# Side-chain substitutions in a minibinder against an Edwardsiella DUF1045 protein

Target, a DUF1045 domain-containing protein from Edwardsiella: MRRGLSACALMCLLAGTAWGAAPGKSYDVFIIPSAGVNTLITQTSEQLAECGLTSLARQGFMPHVTLYLADYGPDALPRLQREVAALSRQWQPFPLQLTHLTQTRGDWLMIAVQNSPSLQRLSDSLVQRLSPYRDKSAAMPAWVNAYPEKKAAFAQYGSPNVFTHFDPHITLLAQSDHAALSQFMQRYGQHFSAQRVEAIGLGISETDSNGQSRTVLARYDFSAPAAQAAAKP

Starting design, an 81-residue minibinder: NIRDAYLEFQDKVAKYVKKVSPSIEIEDLFLIFRSVEAIIVEDDVELAKEIVESLDVDLPKEVIDEIFEKAEKLREEVLSQ

Structure prediction before any mutation:
Amino acid sequence: MRRGLSACALMCLLAGTAWGAAPGKSYDVFIIPSAGVNTLITQTSEQLAECGLTSLARQGFMPHVTLYLADYGPDALPRLQREVAALSRQWQPFPLQLTHLTQTRGDWLMIAVQNSPSLQRLSDSLVQRLSPYRDKSAAMPAWVNAYPEKKAAFAQYGSPNVFTHFDPHITLLAQSDHAALSQFMQRYGQHFSAQRVEAIGLGISETDSNGQSRTVLARYDFSAPAAQAAAKP
Amino acid sequence: NIRDAYLEFQDKVAKYVKKVSPSIEIEDLFLIFRSVEAIIVEDDVELAKEIVESLDVDLPKEVIDEIFEKAEKLREEVLSQ
Repeated sequence: MRRGLSACALMCLLAGTAWGAAPGKSYDVFIIPSAGVNTLITQTSEQLAECGLTSLARQGFMPHVTLYLADYGPDALPRLQREVAALSRQWQPFPLQLTHLTQTRGDWLMIAVQNSPSLQRLSDSLVQRLSPYRDKSAAMPAWVNAYPEKKAAFAQYGSPNVFTHFDPHITLLAQSDHAALSQFMQRYGQHFSAQRVEAIGLGISETDSNGQSRTVLARYDFSAPAAQAAAKP
Repeated sequence: NIRDAYLEFQDKVAKYVKKVSPSIEIEDLFLIFRSVEAIIVEDDVELAKEIVESLDVDLPKEVIDEIFEKAEKLREEVLSQ
């Protein structure tokens, strides 16, 4: 019986419904970029508005670089905070190179962040520290089905975008109108200037179905002493 | 340095644990690695003990105690250099 209806109706509903898929929380652990990114995002948001597009930043969502986004059970947050805080004490700020705009096949708009040994190691460290605490029964997002390697990564680590699939970026738009976004890219895409900002800390947020949040649940600035920093380039 | 020592020891721990528990899931192996890192890099044996309480694998206590003892000795050796 899919609903698992027994003598106790409440237990049957919990056993037989999508409760295992619905009650989990999505937490994103992300890099907090230095404030210099805000000028670029403001300028790009103005250009998007000229094309009839309202950026995530103008909607109040925080600019960020996702390192590990997964679903968790109800008691995971203190463990995430412990591990993220500990990791932040081992790192110093490091460069983020913002290189170009990318329109995805699904009509998302992103600023590409150049991967680097530091950025890759930080993402890998978080996956190793946090994936053991994930909700292993979490439903795979439907879009992942089109990518066999991402299906395997999701099954093993709870995220399709980890290790060799890590592709760092800052999201400017979730799925948007194709024609408007293509027009924006034709007008402004080639004029994007590469810019260096810094990774200054780690944040934790609960996210919506687009991986976005308006609030930070916890923030940990990088605070490693210079002599002990693991990530210093 | 201490982190390089941890990474080298991590490989030895992986081989030993897989010999004792050939079907260990990757996430339990990650927890064992994290517990060893807590000892070698952070000098926090109590955190290491707390972390291994999250293991799903039936790993003998004597195996865990041996790993922790070797991790503590490795830290002492590296710091004495």

The site on the target was largely helical. P132, Y133 and Y157 offered ring surfaces for packing, with the polar Q90 and Q128 and the charged E83, R129 and K136 around them. The binder met this site mainly through helix 2.

All structures and binding effects described here were predicted by computation, not measured in a laboratory. Each variant was made from, and compared with, the best design so far, called the template. Substitutions always refer to the binder.

## 1. E37D

E37D probably impaired binding severely. In the starting design, E37 on helix 2 formed a salt bridge with target R129, whereas the variant could not be placed reliably on the target. Aspartate keeps the charge but is a methylene group shorter, which suggested that reach mattered as well as charge.

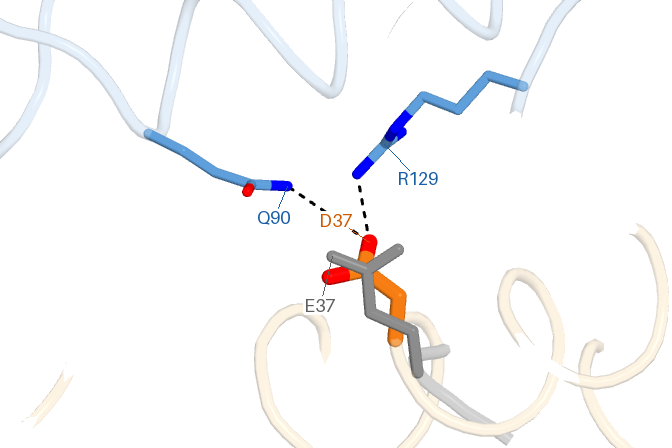
E37D beside target Q90 and R129, with the old side chain in gray, the new one in orange and target residues in blue. Throughout, dashed lines are the polar contacts of just the one model drawn; the text counts only contacts that most of the models share.

## 2. L31F

Computationally, the binder carrying L31F bound less well than the template. L31, on helix 2, had rested against target P132 and Y133; with phenylalanine, the binding arrangement became uncertain. Both side chains are hydrophobic, so the likely difficulty was fitting a larger, flat ring where a branched chain had been.

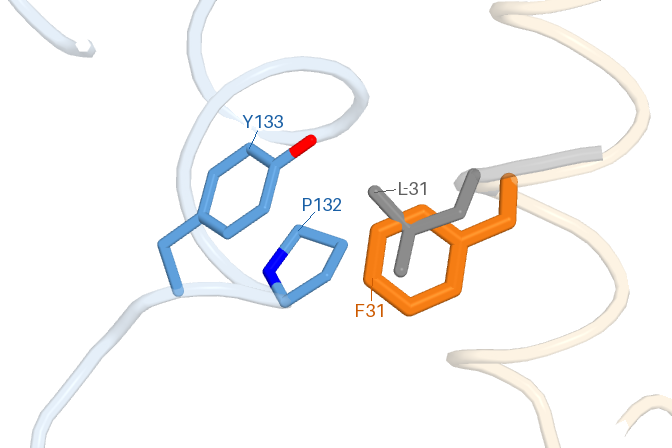
L31F with target P132 and Y133.

## 3. E27Y

Next to the template, the E27Y variant was predicted to bind far worse. E27, on helix 2, had lain against target P132 and K136 and paired with the lysine's positive charge. Tyrosine gave no dependable model of the complex, plausibly because it removed the acid while adding bulk.

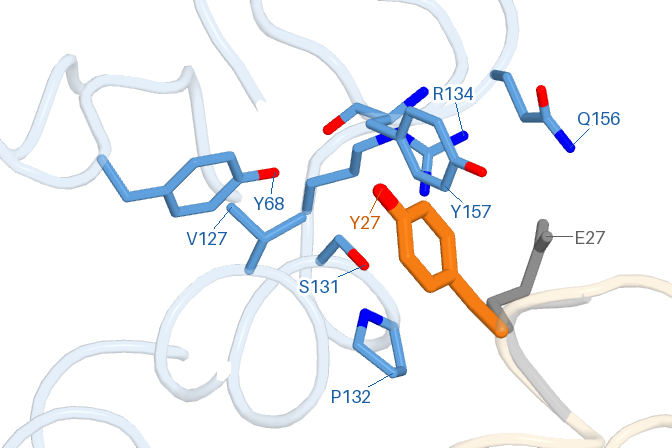
E27Y laid onto the earlier design's pose, near target S131, P132, R134 and Y157.

## 4. F30V

The computed effect of F30V was highly unfavorable for binding. The ring of F30 extended from helix 2 to target Q128, P132 and Y157, and no clear binding mode emerged without it. Valine is also hydrophobic, but was probably too small to span these residues.

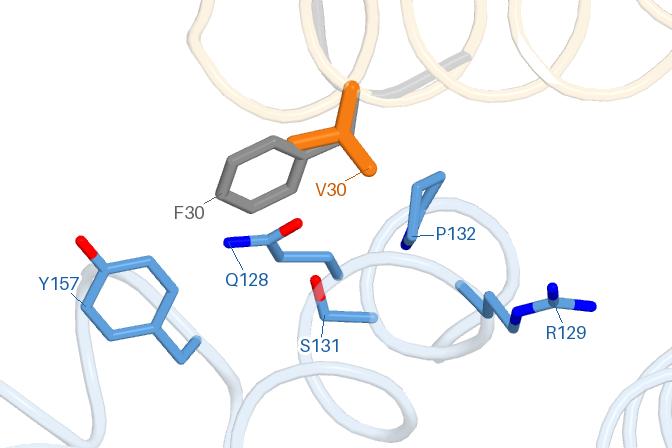
F30V laid onto the earlier design's pose, with target Q128, P132 and Y157.

## 5. F30Q

F30Q was modelled as strongly destabilizing for binding. The packing of F30 against target Q128, P132 and Y157 again gave way to an uncertain complex. Glutamine reaches farther than valine, but its flexible, polar side chain was apparently no replacement for a broad nonpolar face. The starting design remained the template.

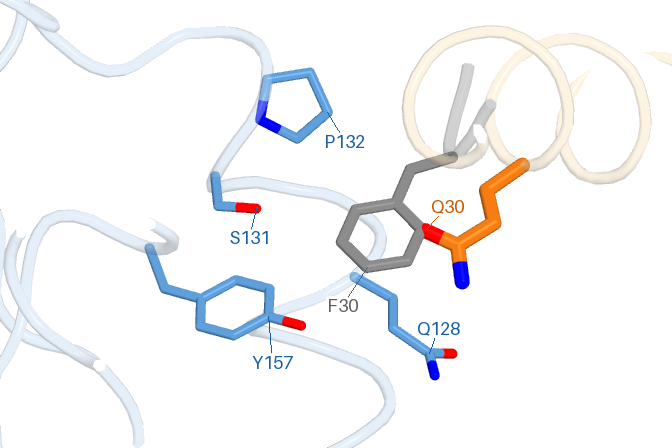
F30Q among target Q128, S131, P132 and Y157.

## 6. R3I

On this prediction, R3I would make binding much stronger. R3, on helix 1, had hydrogen-bonded to target Q90 but lay close to the like charge of target R129. Isoleucine instead packed against Q90 and the target loop residues Q228, A229 and A230, while binder N1 gained a hydrogen bond to the backbone of target A227.

The new contacts and the relief of repulsion seem to have outweighed the lost hydrogen bond. R3I was carried forward.

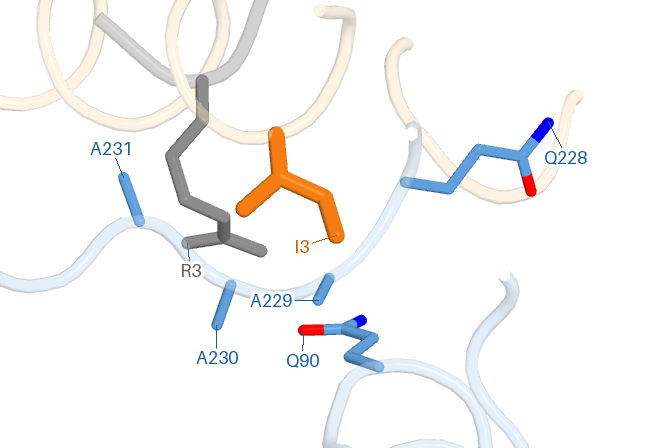
R3I with target Q90 and Q228 through A231.

## 7. E42W

E42W probably weakened binding greatly. In the new template, E42 on helix 2 only grazed target A86, yet tryptophan left the binder without a well-defined position. So light a contact did not explain the size of the loss, although the bulky indole may have been hard to accommodate.

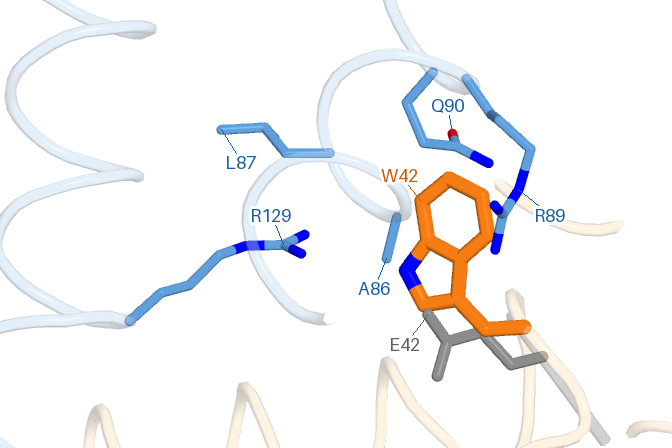
E42W near target A86, R89, Q90 and R129.

## 8. E42R

In the computation, the E42R binder compared very unfavorably with the template. Glutamate's marginal contact with target A86 again offered little explanation, and the arginine variant yielded no trustworthy complex. Both substitutions at this position removed a negative charge, which may have been useful near a site containing target R129.

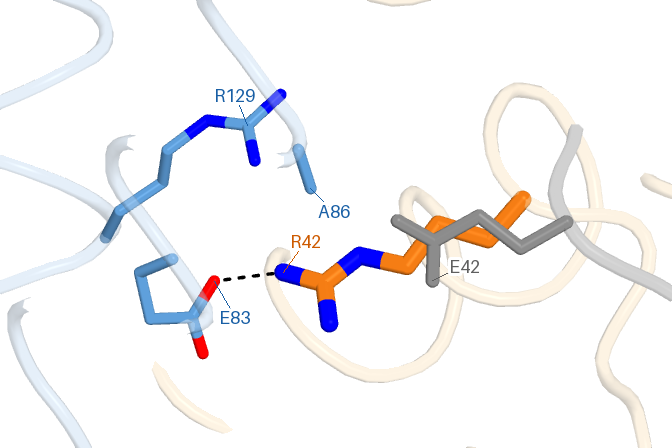
E42R near target E83, A86 and R129.

## 9. I3E

The I3E variant was expected to bind much worse than the template. Isoleucine's packing against target Q90, Q228, A229 and A230 disappeared, and glutamate found no lasting partner. Binder N1 lost its hydrogen bond to target A227, and a new contact between binder L55 and target P132 did not compensate. Together with R3I, this suggested that position 3 benefited from nonpolar packing more than from either charge.

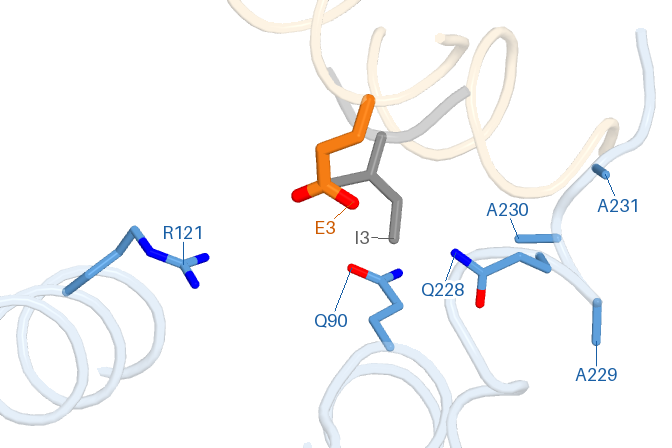
I3E with target Q90, R121 and Q228 through A231.

## 10. F30H

F30H had a strongly unfavorable predicted effect on binding. Phenylalanine had covered target Q128, P132 and Y157, but with histidine the binder's placement was unresolved. Histidine retains an aromatic ring, though a smaller and more polar one. Like valine and glutamine, it pointed to a need for size and hydrophobicity together.

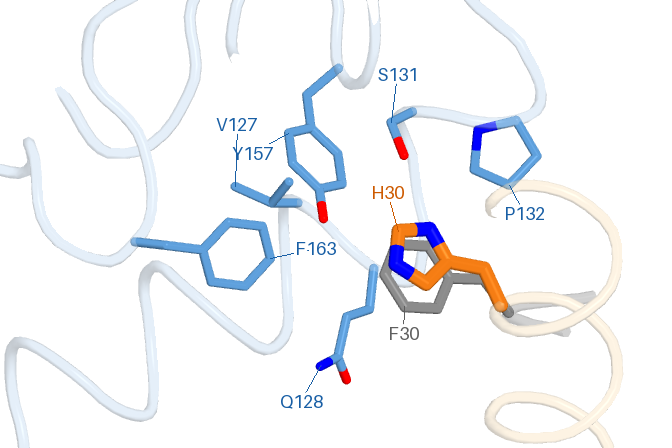
F30H among target Q128, P132, Y157 and F163.

## 11. I26T

I26T was modelled as roughly neutral for binding. I26, on helix 2, had packed against target Q156 and Y157, whereas threonine hydrogen-bonded to Q156. Elsewhere, binder E27 gained contact with target K136, and binder N1 lost its bond to target A227. The gains and losses apparently balanced, and the template kept isoleucine.

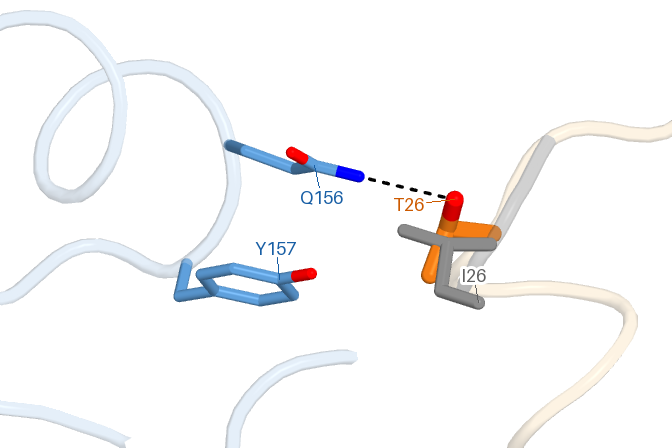
I26T beside target Q156 and Y157.

## 12. E27D

According to the prediction, E27D would strengthen binding. In this template, E27 lay against target P132 and formed its salt bridge with target R134. Aspartate kept those contacts and also paired with target K136. In addition, binder Q10 gained a hydrogen bond to target Q128, and binder F30 reached target F163.

The shorter acid may have sat better between the basic residues of the target loop. The same shortening had been costly at position 37, so the preferred length seemed to depend on where the partner lay. E27D joined R3I in the template.

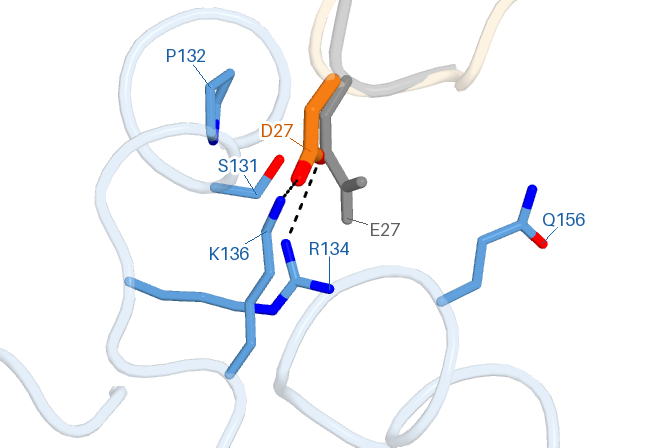
E27D with target P132, R134 and K136.

## 13. D27Y

D27Y probably impaired binding to a large degree. The substitution removed the acid that had rested on target P132 and paired with R134 and K136, and no convincing complex was obtained. As with E27Y, a large neutral ring appeared poorly matched to this positively charged loop.

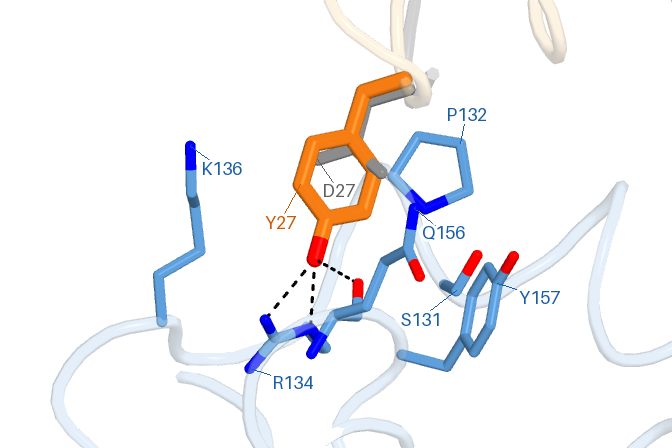
D27Y with target P132, R134, K136 and Y157.

## 14. S54E

Computationally, the binder carrying S54E bound comparably to the template. S54, on helix 3, had no consistent contact with the target, while glutamate formed a salt bridge with target R79. An exposed ion pair often barely repays the cost of shedding water and ordering its side chains, which may have been the case here. The substitution was not retained.

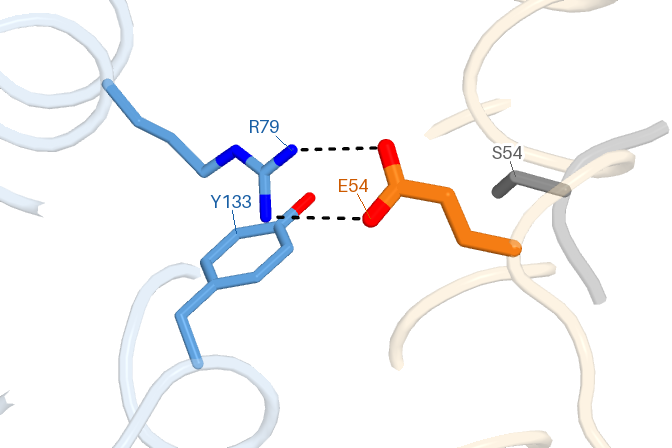
S54E near target R79 and Y133.

## 15. L55N

Relative to the template, the L55N variant was predicted to bind better. L55, on helix 3, had made no persistent target contact, and asparagine only brushed target Y133. The hydrogen bond from binder Q10 to target Q128 was lost. These contacts did not account for the improvement. The template became R3I/E27D/L55N.

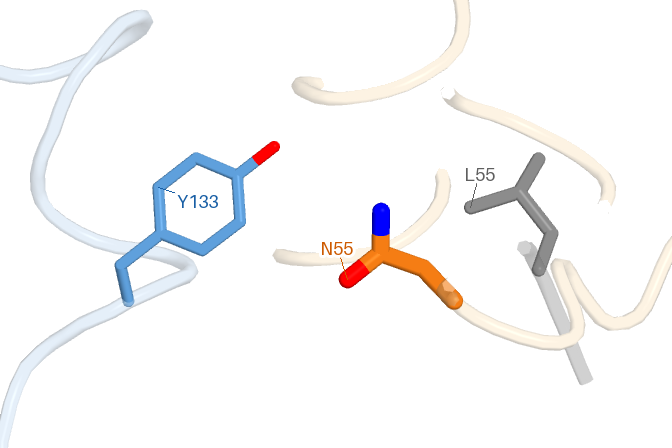
L55N beside target Y133.

## 16. R34E

The modelled effect of R34E was very unfavorable for binding. R34, on helix 2, had packed against target E83 and R129, forming a salt bridge with the former despite sharing the charge of the latter. Reversing its charge left the binding geometry in doubt. Any attraction to R129 was presumably outweighed by lost packing and repulsion from E83.

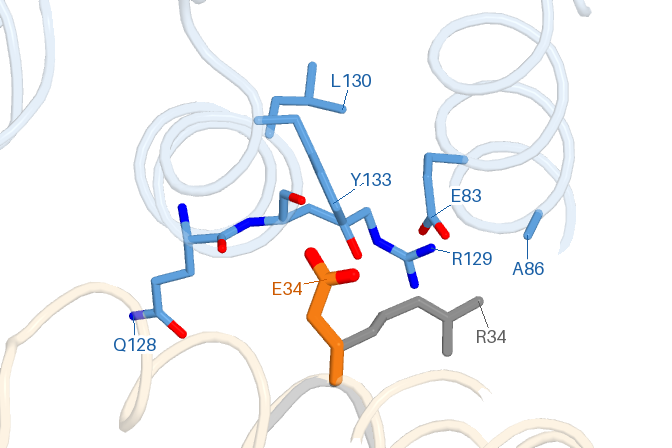
R34E laid onto the earlier design's pose, with target E83, R129 and Y133.

## 17. D27W

D27W was computed to destabilize binding greatly. Tryptophan lay against target P132 and K136 but could not form aspartate's salt bridges with R134 and K136. Binder F30 also lost contact with target P132, although binder E50 gained a salt bridge with target R82. As in the tyrosine variants, aromatic bulk seemed a poor exchange for negative charge.

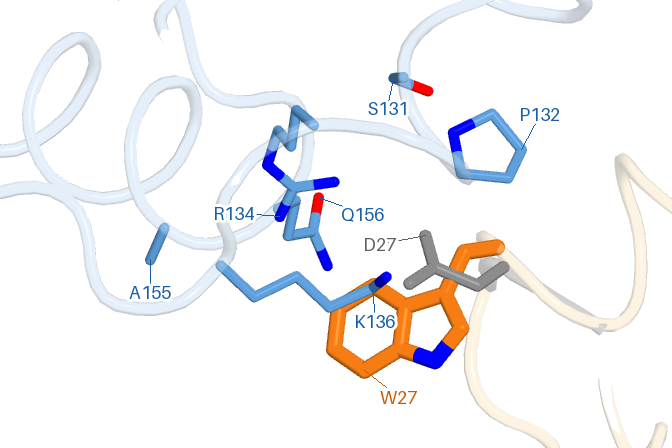
D27W with target P132, R134, K136 and Q156.

## 18. R34K

On this prediction, R34K would make binding much weaker. Lysine kept the packing and salt bridge with target E83 and added a hydrogen bond to target Y133, while binder Q10 regained its bond to target Q128. However, arginine's packing against target R129 was gone. Positive charge alone thus appeared insufficient; the flat guanidinium group, which can stack against another arginine, may have supplied a fit that lysine could not.

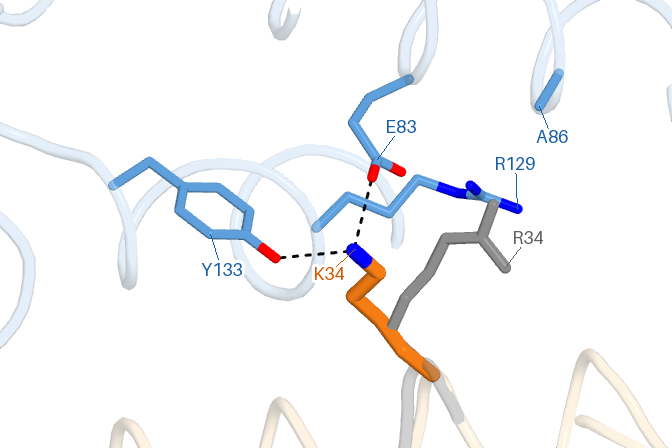
R34K with target E83, A86, R129 and Y133.

## The final design and the target's preferences

The best design overall was R3I/E27D/L55N: NIIDAYLEFQDKVAKYVKKVSPSIEIDDLFLIFRSVEAIIVEDDVELAKEIVESNDVDLPKEVIDEIFEKAEKLREEVLSQ

It was predicted to bind far better than the starting design, and its interface was modelled with confidence.

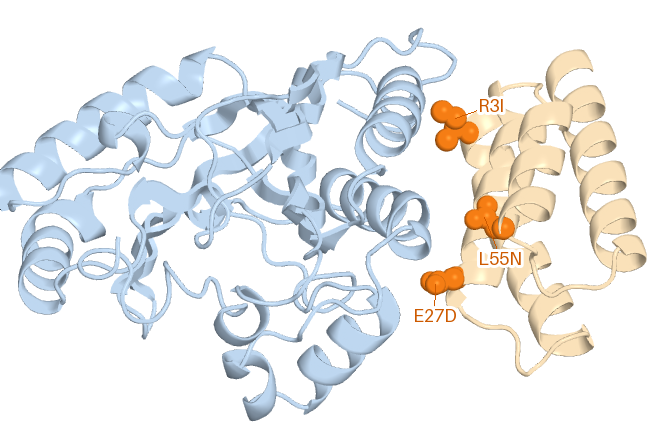
The final complex, with the target in pale blue, the binder in pale orange and the side chains of R3I/E27D/L55N as orange spheres.

The predictions favored an interface carried by binder helix 2, with a hydrophobic center. Position 30 did best with phenylalanine, lying against target Q128, P132, Y157 and F163, and position 31 with leucine, against target P132 and Y133. Around this center they favored charged side chains of particular shapes: aspartate at 27 for target R134 and K136, arginine at 34 for target E83 and R129, and glutamate at 37 for target R129. On helix 1, a nonpolar isoleucine at position 3 packed between target Q90 and the loop around Q228.

Glutamate at 42 and asparagine at 55 were also preferred, for reasons the contacts left unclear, while I26T and S54E were tolerated. The changes to avoid, on these predictions, were a charge at position 3, aromatic bulk at 27 or 31, a smaller or more polar residue at 30, charge reversal at 34, and tryptophan or arginine at 42. Even R34K and E37D were strongly disfavored, suggesting that this target called for the shape and reach of those side chains as well as their charge.